Minibinder variants against an SseB-like protein

A tyrosine on one of the target's strands sat among the hydrophobic residues of the binding site, offering both a ring to pack against and a hydroxyl for hydrogen bonding. The target was a type III secretion system SseB-like protein from Micromonosporaceae, and the binder was an 89-residue minibinder. All structures and binding outcomes described here were computed predictions, and none was measured in an experiment.

Target sequence: MPALPDPRTFGSAVPPLLDLTGFGPADNEDRAAVAAVAAEPGAVALWRSWRLSPASAPERVYVVETRGAPPAFEAEVYAPGEALPASTRAARNAGALLWTAHPVRPIRVARVFDSGGGFAAGHPRLGAGERERVAGYLEAGAAVLGTEGRLPDVVEPGRGEVVPMSYRTDGQWLWTESVGYYLRAYGLAPEPDLLAHVLAAGERPVVDAAGEHRALAVLFGSHALVAQ

Starting binder sequence: GITVEFVEEILKKQAKIKKEESKNFFKRLKSDLGLPEMILEEVELETKAEKLKDEDGIEFVRGITTATKKYTLGGKPRKIKLRPIQPFY

The predicted pose of the binder on its target:
């Protein structure tokens, strides 16, 4: 049985609860909010966060993205593409995603290397045109986790630690920037399923706030246990 | 209201959990990269809170925890620092 973490112990942003769309609502209040939002035409997504105070119990905060009417319950509401106040964006990003209008499918994470920590001799390479198209798509992915470290280049180790490893997404796949690095530097293709996905997609990845949120949740997984 | 000191105390209480999350992320990262020889040695946390004001004049506090993973690869010590694009509170 999943239990809600105590926000006073974990704050308003506990990564393991970033994506609750695969679970039933945790309590009656969340259940009512999900039901109300899911019934509204134009609704896109619902998050729940907690506002903490030294003097009082944590306050439940709902954030709703919608093209339609605001919900009948107290919520911070915005339309797709609308600039959010920084406090609303912070609450959304720290909150748990409870519902989204988009199909909830597992987000796949791309491997960088073949087995053995490098590239096999027969690893496919892309020609100049496909290289530019695929690398451009990967580089345009929404950044979800930044890094300040770099890895050694396994093809030319003498270059030192030059390979970037931040994570990017299009809401269906997650990949590190290493994938684009090896593609641009050496023509080394992404894994076959990611490559096929990119070639079937449009020229640019398209992902909304809920998709970015779900991608970030994949990276943190469910490894933080419920406080008990 | 919420102060920088309050948020910093919350983040300190979260430190054990944040270290465990960082260790689990490192395991995912080395699996995603296909580099089983990456060996995590230490996770070092740095926590910062700051008071901000949004466009409507509403004050809020942003907390950021940065985790540095100290690891070895091929016997050489290395480190990597990870930051979410948006901070957690």
């Amino acid at each position: 049985m999943p239990a809600l973490p105590d926000p006073r112990t974990f704050g308003s942003a506990v990564p393991p609860l970033l994506d609750l769309t695969g679970f039933g609502p945790a309590d009656n209040e969340d259940r009512a909010a999900v039901a109300a939002v899911a019934a509204e035409p134009g609704a896109v997504a619902l998050w729940r966060s907690w506002r903490l105070s030294p003097a009082s119990a944590p306050e439940r905060v709902y954030v709703v993205e919608t093209r339609g009417a605001p919900p009948a319950f107290e919520a911070e509401v915005y339309a797709p593409g609308e600039a959010l106040p920084a406090s609303t964006r912070a609450a959304r990003n720290a909150g748990a995603l409870l519902w989204t209008a988009h199909p909830v499918r597992p987000i796949r994470v791309a491997r960088v290397f073949d087995s053995g920590g490098g590239f096999a001799a027969g690893h496919p390479r892309l020609g100049a045109g496909e290289r530019e198209r695929v690398a451009g798509y990967l580089e345009a992915g929404a950044a979800v986790l930044g890094t300040e470290g770099r890895l050694p280049d396994v093809v030319e180790p003498g270059r030192g630690e030059v390979v970037p490893m931040s994570y990017r997404t299009d809401g269906q796949w997650l990949w590190t920037e290493s994938v684009g690095y090896y593609l641009r530097a050496y023509g080394l293709a992404p894994e076959p399923d990611l490559l096929a996905h990119v070639l079937a997609a449009g020229e640019r990845p398209v992902v909304d706030a809920a998709g970015e949120h779900r991608a970030l949740a994949v990276l943190f997984g469910s490894h933080a246990l419920v406080a008990q | 209201g919420i102060t920088v000191e309050f948020v910093e105390e919350i983040l300190k209480k979260q430190a054990k959990i944040k270290k465990e999350e960082s260790k689990n992320f490192f395991k995912r990262l080395k699996s995603d990269l296909g580099l089983p020889e990456m060996i995590l040695e230490e996770v070092e946390l740095e926590t910062k809170a700051e008071k901000l004001k949004d466009e409507d004049g509403i004050e809020f506090v942003r907390g950021i925890t940065t985790a540095t993973k100290k690891y070895t690869l091929g016997g050489k010590p290395r480190k990597i620092k990870l930051r979410p694009i948006q901070p957690f509170y």

That tyrosine was Y167. The binder's first helix set F25 and L29 against it, while binder D32 hydrogen bonded to it and paired backbone to backbone with target V112. The following loop lay against target F113 and G117, and a binder strand ran alongside target T147 and E148. Each trial applied swaps to the working design, meaning the best binder up to that point, and was compared with it.

Trial 1 combined R78->V and I85->L and gave a large predicted loss. Binder R78 had touched target P152 and formed a salt bridge with E161, while binder I85 had rested on target A143, V144 and L145. The variant could not be placed reliably on the target, and the loss could not be traced to either swap. The starting binder remained the working design.

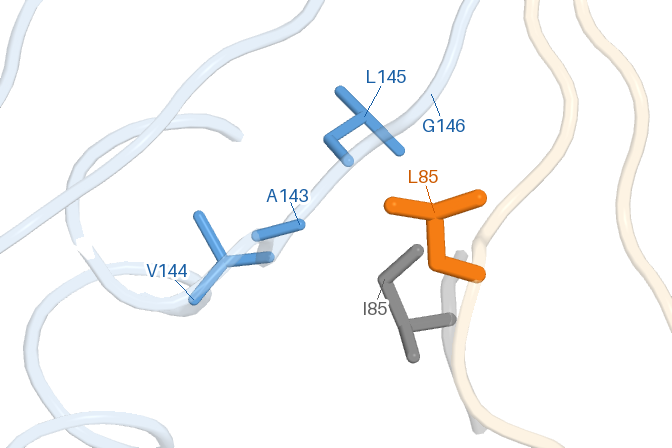
Binder I85->L, with the old side chain in gray, the new one in orange, and target A143, V144, L145 and G146 in blue. Throughout, dashed lines are the polar contacts of just the one model drawn; only those that persist from model to model count as bonds in the text.

Trial 2 made R28->Q and Q86->R, and predicted affinity increased. Binder position 28 traded contacts with target V218 and L219 for packing against V109. The longer side chain at binder position 86 kept touching target N93 and added hydrogen bonds to N93 and H213, despite the like charge of target R92 nearby. Binder E21, N24 and F25 also gained contacts with target F220. Either swap could have been responsible, and both entered the working design.

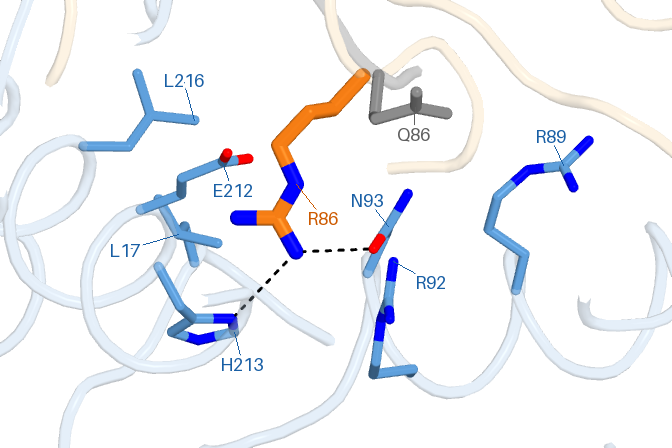
Binder Q86->R among target R92, N93 and H213.

In trial 3, G34->N left predicted binding about the same. The glycine's backbone hydrogen bond with target G117 gave way to bonds from the asparagine to the backbone of target F113 and D114, while binder I17 and Q28 lost contacts. These changes may have cancelled out, and the swap was not kept.

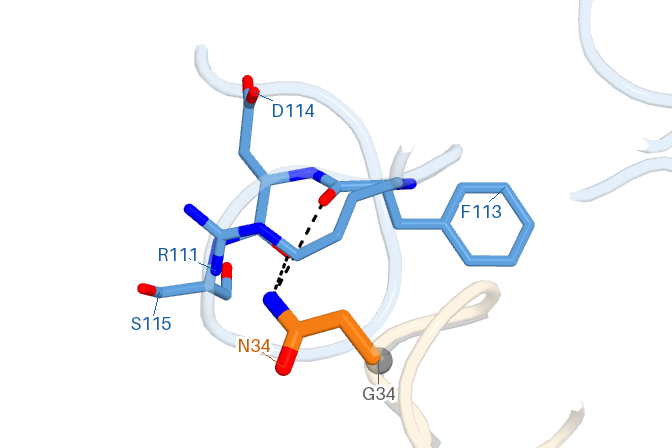
Binder G34->N beside target R111, F113, D114 and S115.

Trial 4 paired E21->V with R78->E, producing a far poorer predicted binder. Binder E21 had lain against target F220 and L225 and hydrogen bonded to S222, a bond that a valine side chain cannot make. The other swap reversed the charge facing target E161. No dependable bound structure emerged to show which change mattered, and both were dropped.

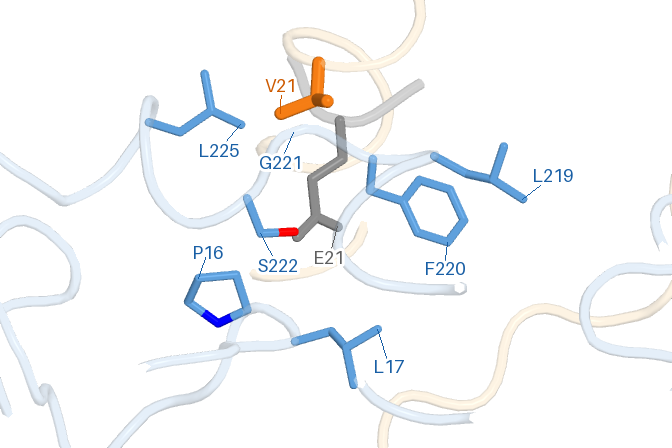
Binder E21->V, overlaid on the earlier pose, near target F220, S222 and L225.

Trial 5 introduced P87->D alone and brought a large predicted gain. Direct contacts explained little: the proline had no consistent partner, and the aspartate only grazed target A90. Proline restricts the backbone and lacks an amide hydrogen, so replacing it may have let this strand settle better. Nearby, binder R86 reached target A94 and binder Y89 reached target A86, although some contacts elsewhere disappeared. The working design took on D87.

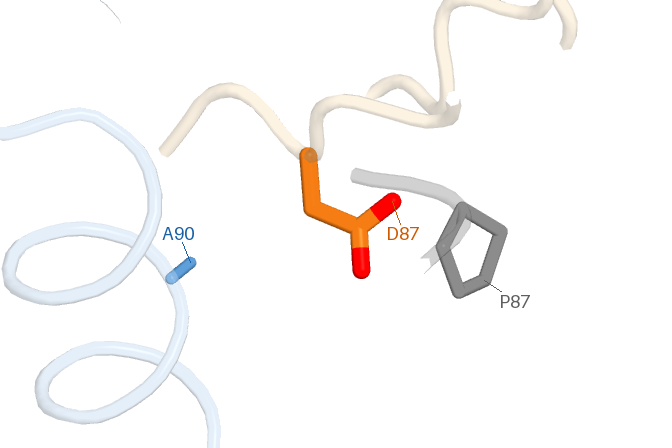
Binder P87->D near target A90, with the old binder overlaid on the new pose.

With E21->V, L29->I and D87->F in trial 6, predicted affinity decreased sharply. Binder V21 still touched target F220 but no longer reached P15, P16 or L225, whereas binder I29 kept the leucine's partners, target M165 and Y167. Binder F87 found a patch including target L17, H213 and L216, but the binder shifted and its N24 lost the hydrogen bond to target F220. The new packing apparently did not make up for the disturbance, and none of the swaps was retained.

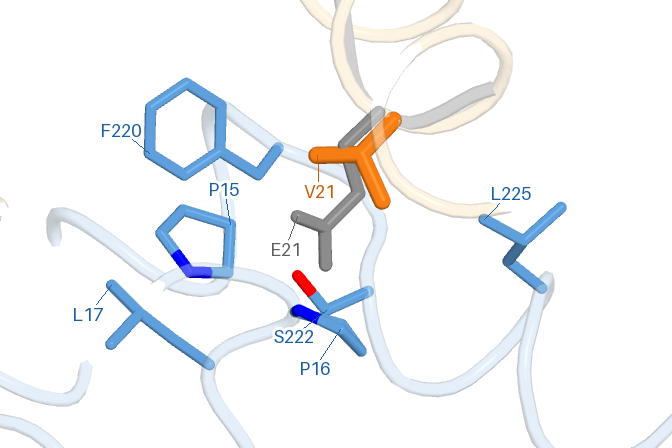
Binder E21->V with target P15, P16, F220 and L225.

Trial 7, with L35->I and Y89->Q, yielded a poorer predicted binder. Binder position 35 moved from target F113 and G117 to P152 and V154. Binder Y89 had covered target A86, S87 and A90, while the glutamine merely brushed target R89. Either the altered branching in the loop or the missing ring could have caused the accompanying shift in pose. The working design was unchanged.

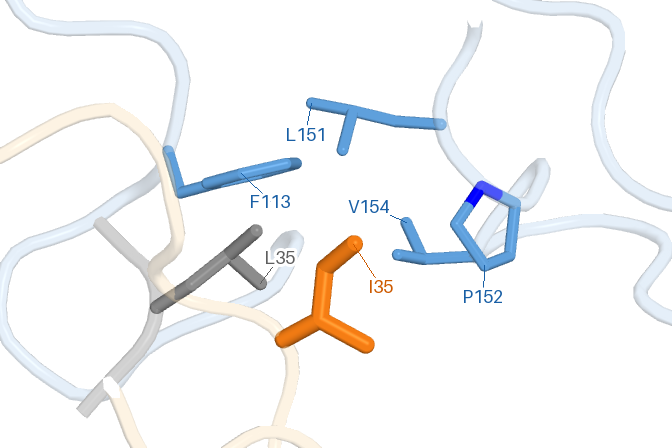
Binder L35->I near target F113, P152 and V154, with the old binder overlaid on the new pose.

Trial 8 tested L82->I, and predicted affinity held roughly steady. Isoleucine kept the contacts with target L145 and T147 but gave up F220, which suggested some latitude in the shape of this hydrophobic side chain. The working design retained leucine.

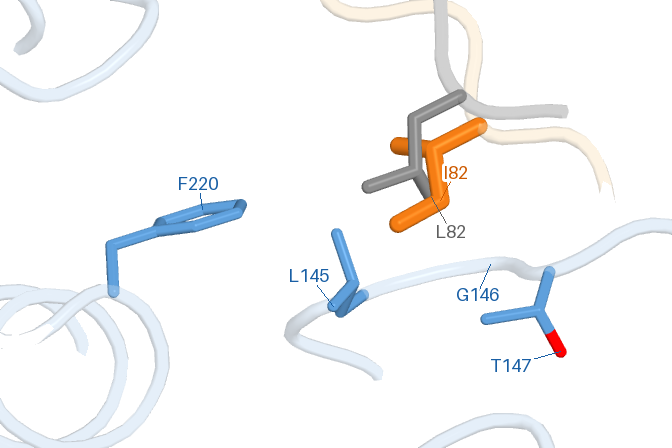
Binder L82->I beside target L145, T147 and F220.

In trial 9, L35->S and D54->V led to a large predicted loss. The small, polar serine left target F113 and G117 and scarcely reached V154, and the valine sat on target S87 rather than A86. The binder adopted a different pose, possibly because its loop had lost a hydrophobic anchor, though the swaps were not tested separately. Both were discarded.

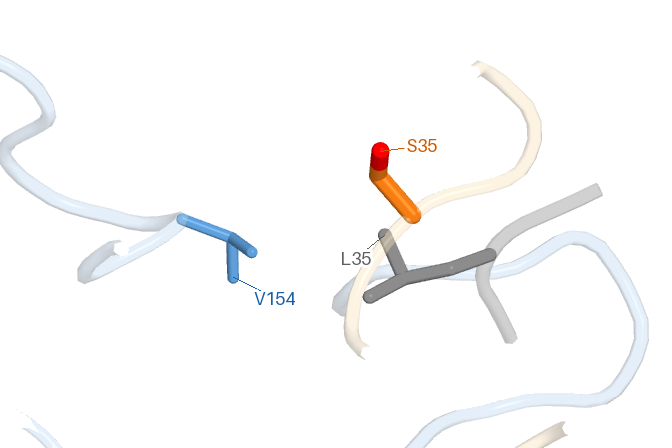
Binder L35->S near target V154, with the old binder overlaid on the new pose.

Trial 10 brought together Q14->E, I17->V and E21->Y, and predicted affinity decreased. Binder E14 met target A13, the shorter V17 lost target P16, and binder Y21 lay against target V14, P15 and F220. Farther along the helix, binder L29, D32 and L33 each lost packing, although L33 found new partners. The swaps may have changed how the whole helix sat, and they were not carried forward.

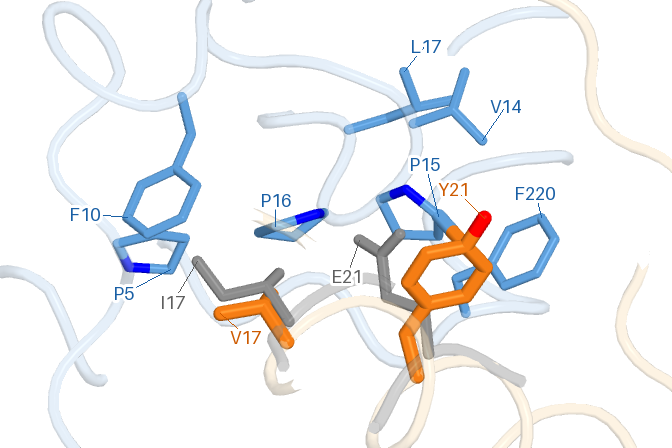
Binder E21->Y and I17->V with target V14, P15, P16 and F220.

The swaps in trial 11 were K12->P, E21->N and R86->Q, which made a much poorer predicted binder. Binder K12 had no regular target partner, but a proline there could have disrupted the helix. The other swaps shortened side chains that had touched target P15, P16 and F220 in one case and A94 in the other. The variant's placement was too uncertain to suggest a single cause, and it was set aside.

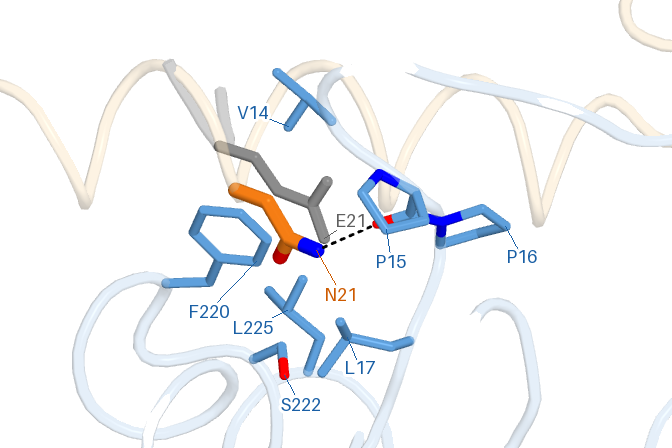
Binder E21->N near target P15, P16, F220 and S222.

Trial 12 made R86->M, with little change in predicted binding. Methionine leaned on target P15, where arginine had touched A94, so a positive charge seemed unnecessary here. Arginine stayed in the working design.

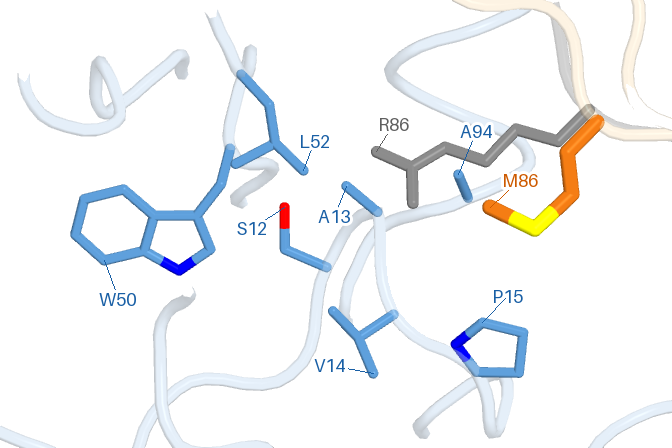
Binder R86->M among target A13, V14, P15 and A94.

Trial 13 combined L33->W and D87->M for a large predicted loss. Binder L33 had fitted against target V112 and L151, where tryptophan may have been too bulky. This remained a guess, since position 87 changed too and no reliable pose was obtained. Neither swap was kept.

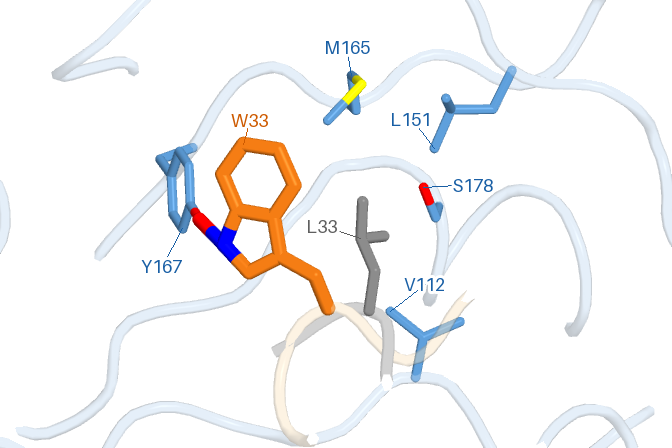
Binder L33->W with target V112, L151, M165 and Y167.

After E9->M, L35->V and Y71->S in trial 14, predicted affinity decreased steeply. Binder position 9 left target M1, binder V35 had no lasting contact, and binder S71 only skimmed target L151. The binder took a different pose. Every replacement of L35 had coincided with movement and a predicted loss, hinting that leucine's reach mattered, although other swaps were always present. The working design stood.

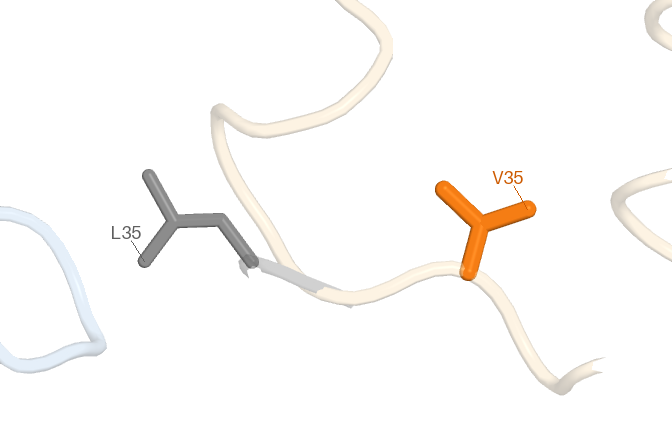
Binder L35->V, with the old binder overlaid on the new pose and no target residue near enough to draw.

Trial 15 tested N24->Q alone, and the result was a far poorer predicted binder. Asparagine had packed against target F220 and hydrogen bonded to its backbone. Glutamine made only glancing contact with target F220, G221 and L225, probably because its extra methylene carried the amide out of bonding position. Binder F25, R86 and Y89 also lost the contacts gained in trial 5. Asparagine was retained.

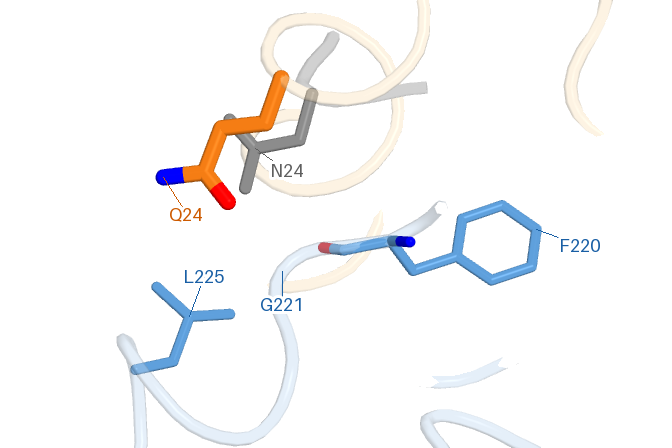
Binder N24->Q beside target F220, G221 and L225.

Trial 16 joined G34->N, R78->E and L82->M and gave a predicted gain. Binder N34 hydrogen bonded to the backbone of target D114, and binder M82 kept target L145 and F220 while releasing T147. Binder L33 gained target F113, and binder L73 gained target P152. Binder E78 replaced a salt bridge with a like charge near target E161, a cost perhaps eased by binder K76, which paired with E161 in this structure. G34->N had been neutral on an earlier working design, and no single swap could be credited here. All three were kept.

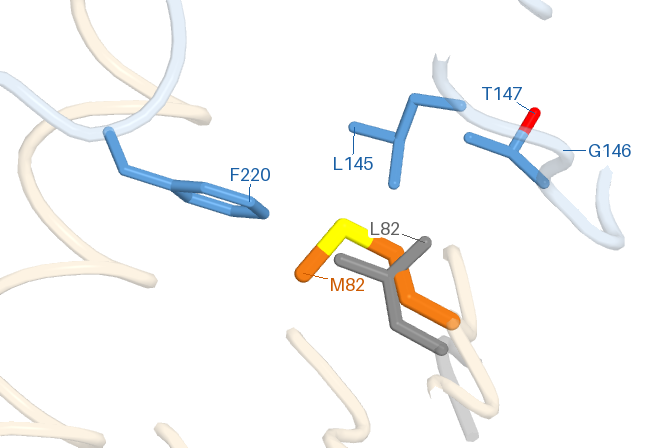
Binder L82->M next to target L145, T147 and F220.

This variant was the best overall and a far better predicted binder than the start. It carried R28->Q, G34->N, R78->E, L82->M, Q86->R and P87->D, and its interface was modelled with confidence.

Final binder sequence: GITVEFVEEILKKQAKIKKEESKNFFKQLKSDLNLPEMILEEVELETKAEKLKDEDGIEFVRGITTATKKYTLGGKPEKIKMRPIRDFY

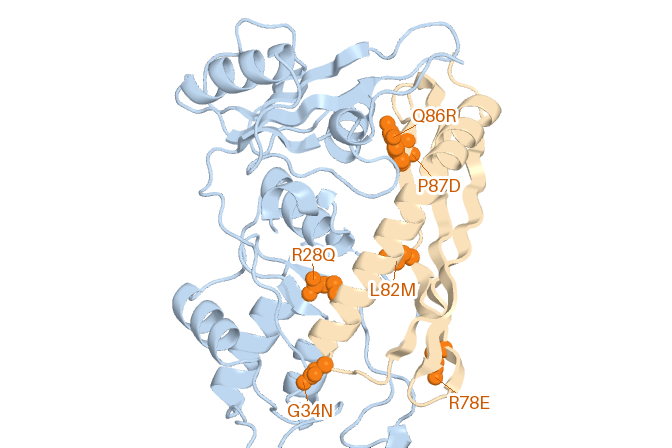
The final complex, with the target in pale blue, the binder in pale orange, and side chains that differ from the start as orange spheres.

The predictions favored a binder helix with hydrophobic F25 and L29 and hydrogen-bonding D32 around target Y167, although F25 and D32 were never varied. Single swaps gave the clearest preferences: a short amide at binder position 24 to meet the backbone of target F220, and aspartate over proline at binder position 87. Combined swaps suggested, less firmly, keeping binder E21 against target P15, P16 and F220, leucines at binder positions 33 and 35 against target V112 and F113, and aromatic binder Y89 against target A86, S87 and A90.

There was more freedom elsewhere in the binder. Position 82 accepted leucine, isoleucine or methionine, position 34 glycine or asparagine, and position 86 arginine or methionine, while the salt bridge from position 78 was dispensable in the final design. The predictions disfavored lengthening N24, along with combinations that put proline in the helix, enlarged L33, or replaced E21 or L35. New contacts that came with a displaced binder never brought a predicted gain.